# An antibody Fv against a heavy-metal-associated domain

The starting design is an antibody Fv with no dependable modelled position on its target, a heavy-metal-associated domain-containing protein from Pseudomonadota.

Target: MQFRIEDMTCGGCVRRVTKAVQSVDPDAVVDADVAGRQVRVSSTAPEAQIVAALEGAGYPPSQGR

Starting design: VH: EVQLVQSGAEVKKPGASVKVSCKASGYTFTKHYMHWVRQAPGQGLEWIGYILPYSGRTTYARKFQGRVTMTADTSTSTVYMELSSLRSEDTAVYYCARPRIPTEGGFAYWGQGTLVTVSS VL: DVQVTQSPSSLSASVGDRVTITCRSSQSLVDSDGINDLSWYLHKPGKAPQLLIYEASKRASGVPDRFSGSGSGTDFTLTISSLQPEDFATYYCQQGLYLPYTFGQGTKVEIK

Backbone model:
């Protein structure tokens, strides 16, 4: 699953985004493109749970289709 | 036990390239970013960049952009760092390093270092 | 690039002394969670750097409690409460909030 995260603007933000995702799935892999403000998540968890965790951490995914 | 074992020392001439390896064991290789840091004689530590072995995604410090290439081989759990167009200023000990877990700052694990000497 | 500058560049001390090293960042190192992204390392010739402190004040696993970190924002301190023979080394601070990650120039702690 892939998300655009406008607020992921720094290297430390990658660690915070990773923490949010791994709070749902500790085995998830978070592949962050800081320059493109996009993240790919490899997880078996439902996308809605990942999105909720990102929103709760202050890194809401853009309304993206 | 996490271990990072690097390739041996290299002597190169200006203008050549060097490729340093870092073989990882004791953890899930694809799940952790691997960083490279160097130290020139009499100087401090300098961060070069990182790679995520899962995807091959890299990020390099601007100073090295265009001269450094990092790759990963998941079948051997090995990361490579290649530096081209070598100059005498590139003489340094090169380290691979990673945090304890993906969410922590600081590099808890380090390779033993690889001395690269660039001399004319 | 974010600069981190250490003080002093070197010092001489005796076993048992209290040692204080400072690190100043050109920008605040507080992330969006309120965490200060500053680490401290010990480095001896011929060996890899050893992580002592991360997130400004947290000791890495296996690091003796004579090592402590403090500070926030732009000003940080590493304290060694009672210097031991194995503590004579060069110490580095490192910011990990902004890419590229950057290290201080180092502080060499020498035997008096």
């Amino acid at each position: 699953m892939q998300f655009r995260i406008e607020d992921m603007t720094c290297g430390g933000c990658v660690r915070r985004v990773t923490k949010a995702v791994q709070s749902v799935d500790p085995d998830a892999v978070v592949d962050a493109d800081v320059a493109g403000r996009q993240v790919r998540v490899s997880s078996t968890a439902p996308e809605a749970q990942i999105v909720a965790a990102l929103e709760g951490a202050g890194y809401p995914p853009s309304q993206g289709r | 036990e996490v271990q990072l074992v690097q390739s041996g020392a290299e002597v190169k001439k200006p203008g050549a390239s060097v490729k340093v390896s870092c073989k990882a064991s004791g953890y899930t290789f694809t799940k952790h970013y691997m960083h490279w840091v160097r130290q020139a004689p009499g100087q401090g530590l300098e961060w070069i960049g990182y790679i995520l072995p899962y995807s091959g995604r890299t990020t390099y410090a601007r100073k090295f952009q265009g001269r450094v290439t990092m790759t990963a081989d998941t079948s051997t759990s090995t990361v490579y760092m290649e530096l081209s167009s070598l100059r005498s200023e590139d003489t340094a000990v090169y380290y691979c390093a990673r945090p304890r877990i993906p969410t922590e700052g600081g590099f808890a694990y380090w390779g033993q270092g690889t001395l690269v000497t660039v001399s004319s | 690039d974010v600069q981190v500058t250490q003080s002093p560049s070197s010092l001489s001390a005796s076993v048992g002394d209290r040692v204080t090293i400072t690190c100043r960042s050109s920008q605040s190192l507080v992330d969006s969670d309120g965490i200060n992204d500053l680490s401290w390392y010990l480095h001896k010739p011929g060996k890899a750097p050893q992580l002592l402190i991360y997130e400004a004040s947290k000791r890495a696993s296996g690091v003796p409690d004579r090592f402590s970190g403090s500070g926030s924002g732009t000003d940080f301190t590493l304290t060694i409460s009672s210097l031991q023979p194995e503590d004579f080394a060069t110490y580095y601070c490192q910011q990990g909030l902004y890419l590229p990650y950057t290290f201080g120039q180092g502080t060499k702690v020498e035997i008096k």

All structures here, and the effect of every mutation, come from computation rather than measurement. H: and L: mark the antibody's heavy and light chains, and residues without a prefix belong to the target. Numbering is sequential along each chain.

## The heavy-chain loops and CDR-L3

For the H:Y50W variant, which way does predicted binding move? Upward: it improves, and the mutation is kept. The antibody now takes a defined position, with H:Trp50 of CDR-H2 resting against Val14 on a target helix. The larger indole ring probably covers this hydrophobic spot better than tyrosine can.

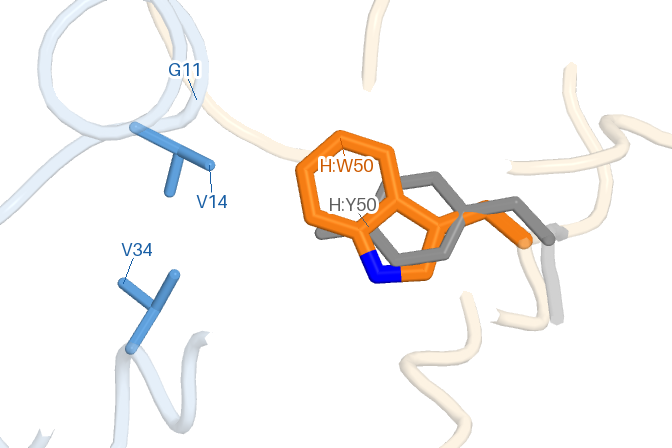
H:Y50W is shown with the old side chain in gray, the new one in orange, and target residues Gly11, Val14 and Val34 in blue. The close-ups each come from a single predicted structure, whose polar contacts are dashed; only those that persist from model to model count as bonds in the text.

Is the antibody a worse binder after H:R57K, H:T103D and L:L97V than the best design so far? Yes, it is predicted to bind far worse, and its placement becomes uncertain.

Beforehand, H:Arg57 forms salt bridges with Asp31 and Asp33, and H:Thr103 lies against Thr18 and Lys19. L:Leu97 touches Cys10 while its backbone hydrogen-bonds to those of Gly11 and Gly12. Losing a guanidinium group, adding a charge or shortening a hydrophobic side chain could each be responsible.

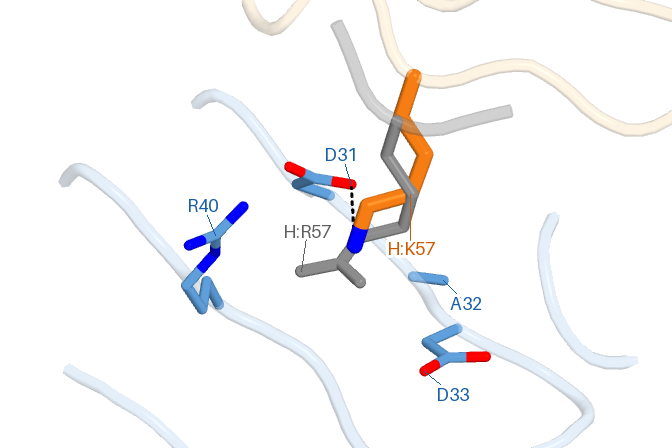
H:R57K is shown with target residues Asp31, Ala32, Asp33 and Arg40.

Is H:P102I likely to harm binding? Yes, the predicted loss is large, and no reliable arrangement of the complex remains. H:Pro102 only grazes Arg15, Thr18 and Gln22, so direct contacts explain little. Proline restricts the backbone and may hold CDR-H3 in a shape that isoleucine cannot maintain.

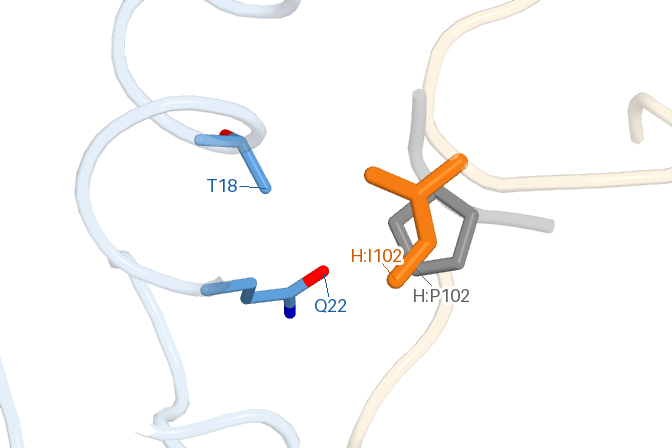
H:P102I appears beside target residues Thr18 and Gln22.

In which direction does L:L99A shift predicted binding? Downward: it deteriorates. L:Leu99 in CDR-L3 nestles against Gly11 and Val34, whereas the alanine variant has no clear position on the target. A methyl group is probably too short to reach this nonpolar patch.

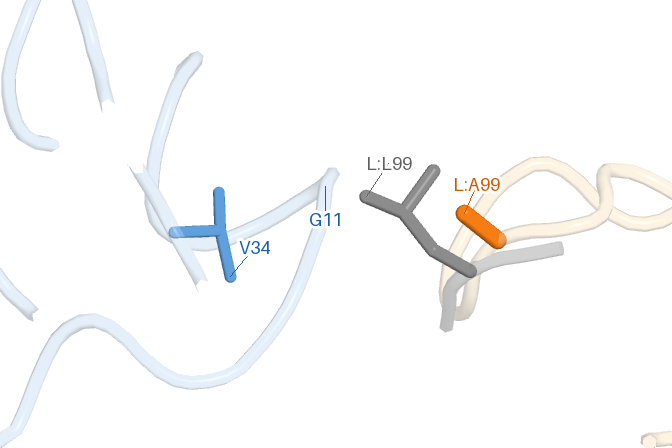
L:L99A is drawn with target residues Gly11 and Val34.

Do H:L52V, H:S55D and H:E104Q make a worse binder than the best design so far? Yes, a much worse one in the prediction, with no settled placement. In the parent, H:Leu52 leans on Asp31, H:Ser55 hydrogen-bonds to it, and H:Glu104 brushes Arg15. An aspartate next to Asp31 plausibly repels it, though the shorter valine or the charge lost near Arg15 may also matter.

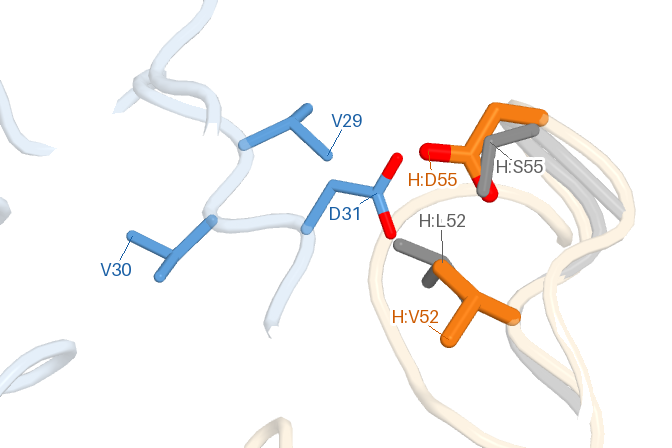
H:L52V and H:S55D are laid onto the earlier design's pose, beside target residues Val29, Val30 and Asp31.

Is the combination of H:L52F, H:E104D and L:D31E likely to be harmful? No, it is predicted to be highly beneficial, and all three mutations carry forward.

Where leucine meets only Asp31, H:Phe52 spreads along the target strand over Val29, Val30 and Asp31, a surface that may suit a broad ring. H:Asp104 still just skims Arg15. L:Glu31 stays against Arg16 but lacks the aspartate's salt bridge. Elsewhere, H:Trp50 reaches Gly11 and the L:Ile35 backbone gains a hydrogen bond to Arg16, while H:Lys31 leaves Val29 and H:Tyr54 leaves Ser42. This variant alone cannot apportion the credit.

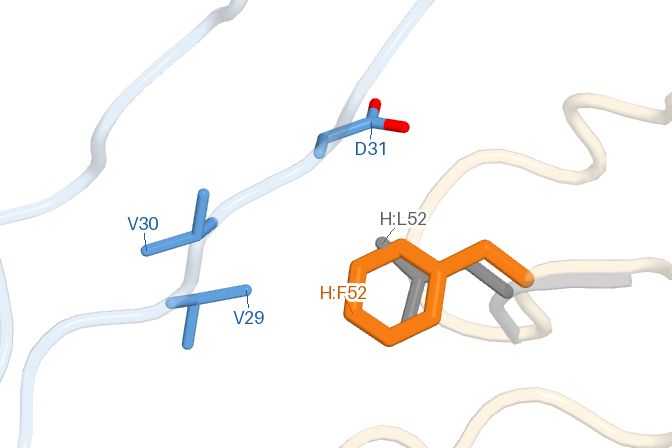
H:L52F is shown with target residues Val29, Val30 and Asp31.

## Around the target's Arg15 and Arg16

For the L:G96D variant, which way does modelled binding go? Upward: it improves, and this becomes the best design so far. L:Asp96 retains the glycine's backbone hydrogen bond to Arg15 and adds a salt bridge to the same residue. L:Leu99 also comes into contact with Cys10. The gain probably comes from placing a negative charge where the arginine is already held.

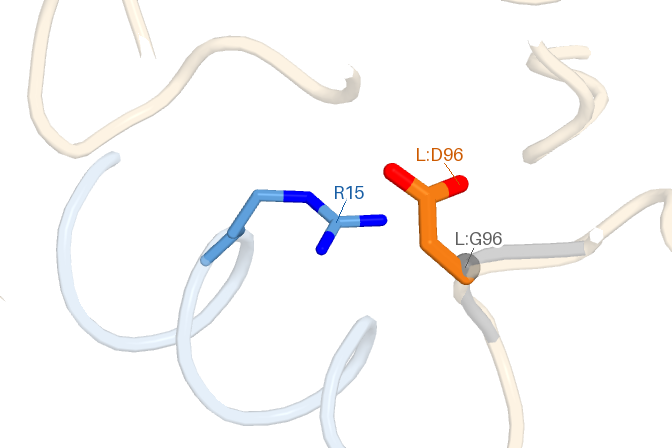
L:G96D appears next to target residue Arg15.

Is the antibody a worse binder after H:G105S? No, it is predicted to bind about the same, and the mutation is not kept. Glycine and serine alike make only glancing contact with Arg15, so the hydroxyl seems to add little. L:Leu99 slips away from Cys10 at no evident cost.

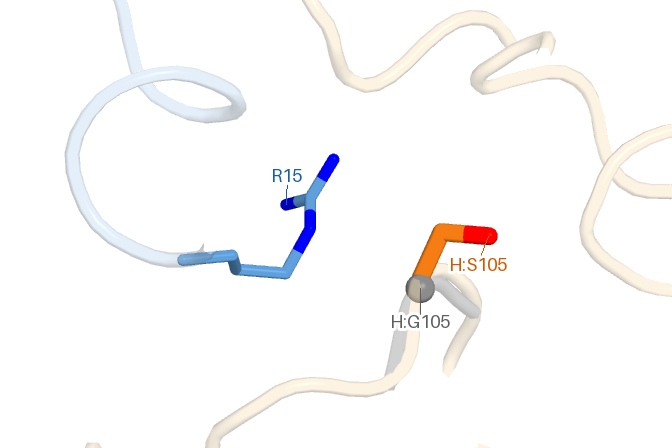
H:G105S is drawn with target residue Arg15.

Are H:S55G, H:G105N and L:I35L together likely to harm binding? Yes, they are predicted to be harmful. H:Gly55 has no hydroxyl to bond with Asp31, and L:Leu35 loses the backbone hydrogen bond to Arg16. H:Tyr33 also trades its bond to the Val30 backbone for contact with Val14. H:Asn105 sits more closely against Arg15, but the lost hydrogen bonds may outweigh that.

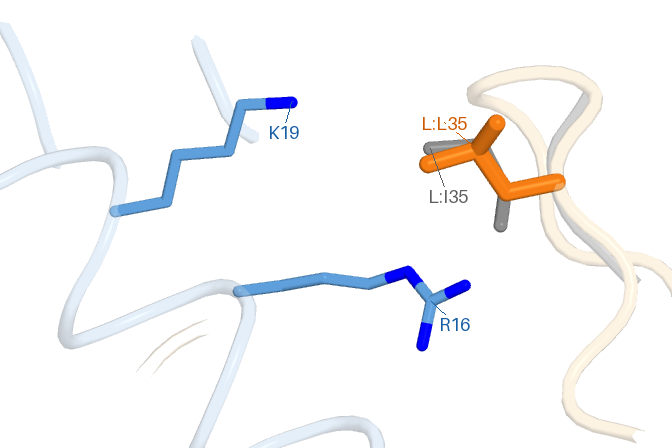
L:I35L is shown with target residues Arg16 and Lys19.

Where does the reversion L:E31D send predicted binding? Sharply downward. This is despite L:Asp31 regaining its salt bridge with Arg16, H:Asp104 forming one with Arg15, and H:Ile101 meeting Arg15 too.

At the same time, H:Tyr33 loses its bond to the Val30 backbone, H:Trp50 leaves Gly11, and H:Thr103 leaves Lys19. The shorter acid may draw the antibody toward the arginines at the expense of the wider fit. This single change shows that glutamate matters here, and that extra salt bridges need not improve a design.

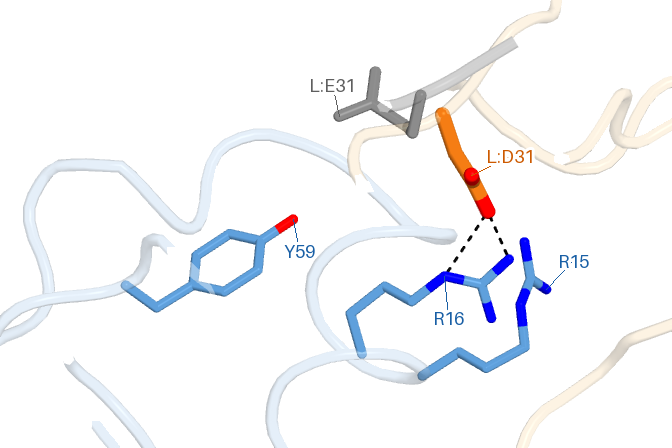
L:E31D appears with target residues Arg15, Arg16 and Tyr59.

Does L:D37Y give a worse binder than the best design so far? Yes, it is expected to bind worse. L:Asp37 in CDR-L1 pairs its charge with Arg15 and Arg16. Tyrosine lies against them and Gly12, but is neutral. Its bulk may also displace its neighbours: L:Ile35 loses its bond to Arg16, and L:Leu97 no longer presses on Cys10 and Gly12. A new salt bridge from L:Glu31 to Arg16 apparently cannot compensate.

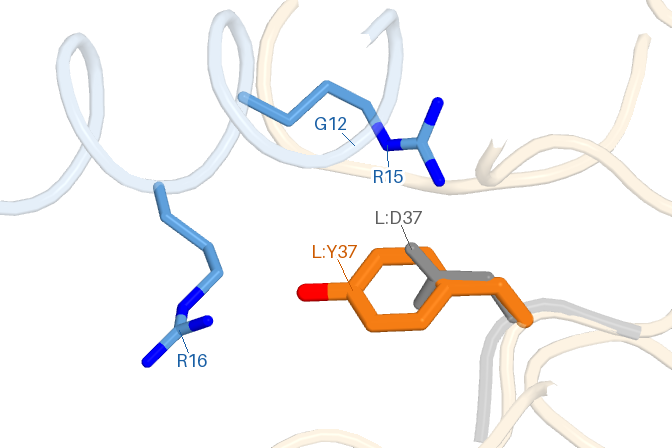
L:D37Y is drawn with target residues Gly12, Arg15 and Arg16.

Are H:G105Y, L:D33Y and L:I35P likely to be harmful? Yes, predicted binding falls steeply. L:Asp33 lies alongside Arg16 in a salt bridge, while its replacement finds no lasting contact with the target. H:Tyr105 settles against Arg15 and L:Pro35 preserves the backbone bond to Arg16, but CDR-L3 loses some contact with Cys10 and Gly12. The missing acid is a plausible cause, though it is not isolated here.

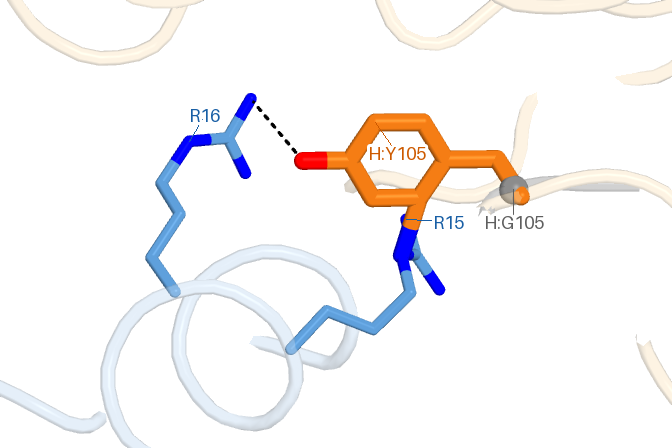
H:G105Y is shown with target residues Arg15 and Arg16.

For the L:D33E variant, which way does computed binding move? Downward, by a large margin. The charge is unchanged, yet L:Glu33 fails to hold Arg16 or any other target residue. H:Trp50 also parts from Gly11 and Val14, and H:Tyr33 from the Val30 backbone. New contacts, including a salt bridge from H:Lys31 to Asp27, suggest a shifted antibody. This site seems to need aspartate's length as well as its charge.

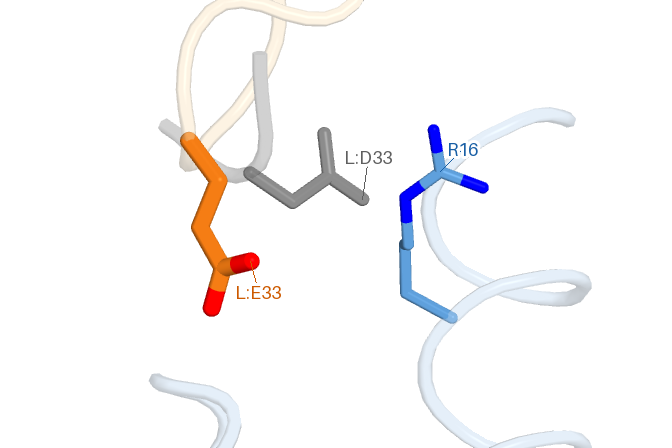
L:D33E appears beside target residue Arg16.

## The target's Cys10 loop and Val29 strand

Is the antibody a worse binder after L:L97S than the best design so far? Yes, it is predicted to bind worse. Serine keeps the backbone hydrogen bonds with Gly11 and Gly12 but gives up leucine's close fit against Cys10 and Gly12. With no other contacts changing, the hydrophobic side chain appears to contribute in its own right.

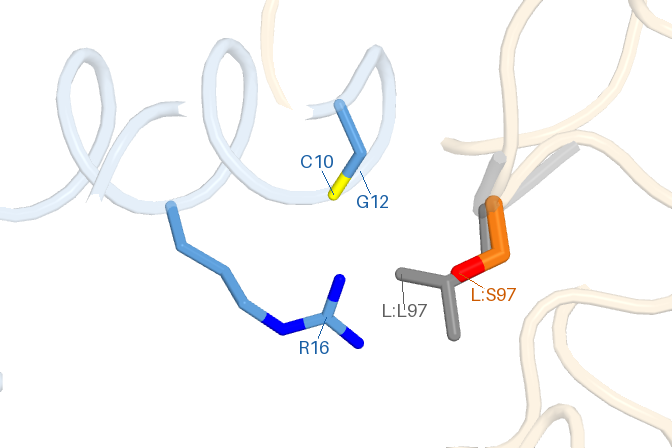
L:L97S is drawn with target residues Cys10, Gly12 and Arg16.

Are H:F52L, H:Y54K and L:L97Y likely to harm binding? Yes, the predicted harm is severe, and the antibody can no longer be placed reliably. The variant removes the H:Phe52 ring from Val29, Val30 and Asp31, and the H:Tyr54 ring from Val29. It also puts a bulkier residue where L:Leu97 meets Cys10 and Gly12. Poorer coverage of the strand, crowding at the loop, or both could explain the result.

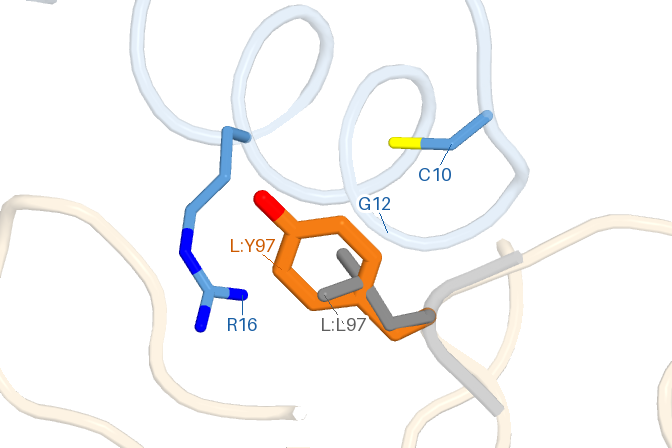
L:L97Y is shown with target residues Cys10, Gly12 and Arg16.

## The whole interface

The best design overall carries H:Y50W, H:L52F, H:E104D, L:D31E and L:G96D. It is predicted to bind far better than the start, with a well-defined modelled interface.

Final design: VH: EVQLVQSGAEVKKPGASVKVSCKASGYTFTKHYMHWVRQAPGQGLEWIGWIFPYSGRTTYARKFQGRVTMTADTSTSTVYMELSSLRSEDTAVYYCARPRIPTDGGFAYWGQGTLVTVSS VL: DVQVTQSPSSLSASVGDRVTITCRSSQSLVESDGINDLSWYLHKPGKAPQLLIYEASKRASGVPDRFSGSGSGTDFTLTISSLQPEDFATYYCQQDLYLPYTFGQGTKVEIK

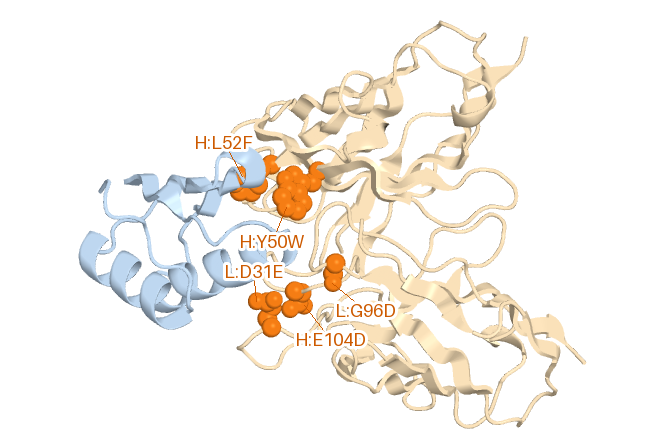
The final complex shows the target in pale blue and the antibody in pale orange, with side chains that differ from the start as orange spheres.

The predictions favor a binder that surrounds Arg15 and Arg16 with well-placed acids: L:Asp96 for Arg15, L:Asp33 for Arg16, and L:Asp37 bridging them. Length matters alongside charge, with the longer side chain preferred at L:Glu31 and the shorter at L:Asp33.

They also favor substantial hydrophobic side chains over the patch formed by Cys10, Gly11, Gly12, Val14 and Val34, supplied by H:Trp50, L:Leu97 and L:Leu99. Along the strand from Val29 to Asp33, the favored design combines the rings of H:Phe52 and H:Tyr54 with hydrogen bonds from H:Tyr33 and H:Ser55 and the positive charge of H:Arg57, although none of these strand contacts is tested by a single mutation.

The changes to avoid, by these predictions, are shrinking the CDR-L3 leucines, replacing the acids near the arginines with aromatic rings, and exchanging H:Pro102 for isoleucine. A new salt bridge appears worthwhile when the existing hydrophobic contacts and backbone hydrogen bonds stay in place.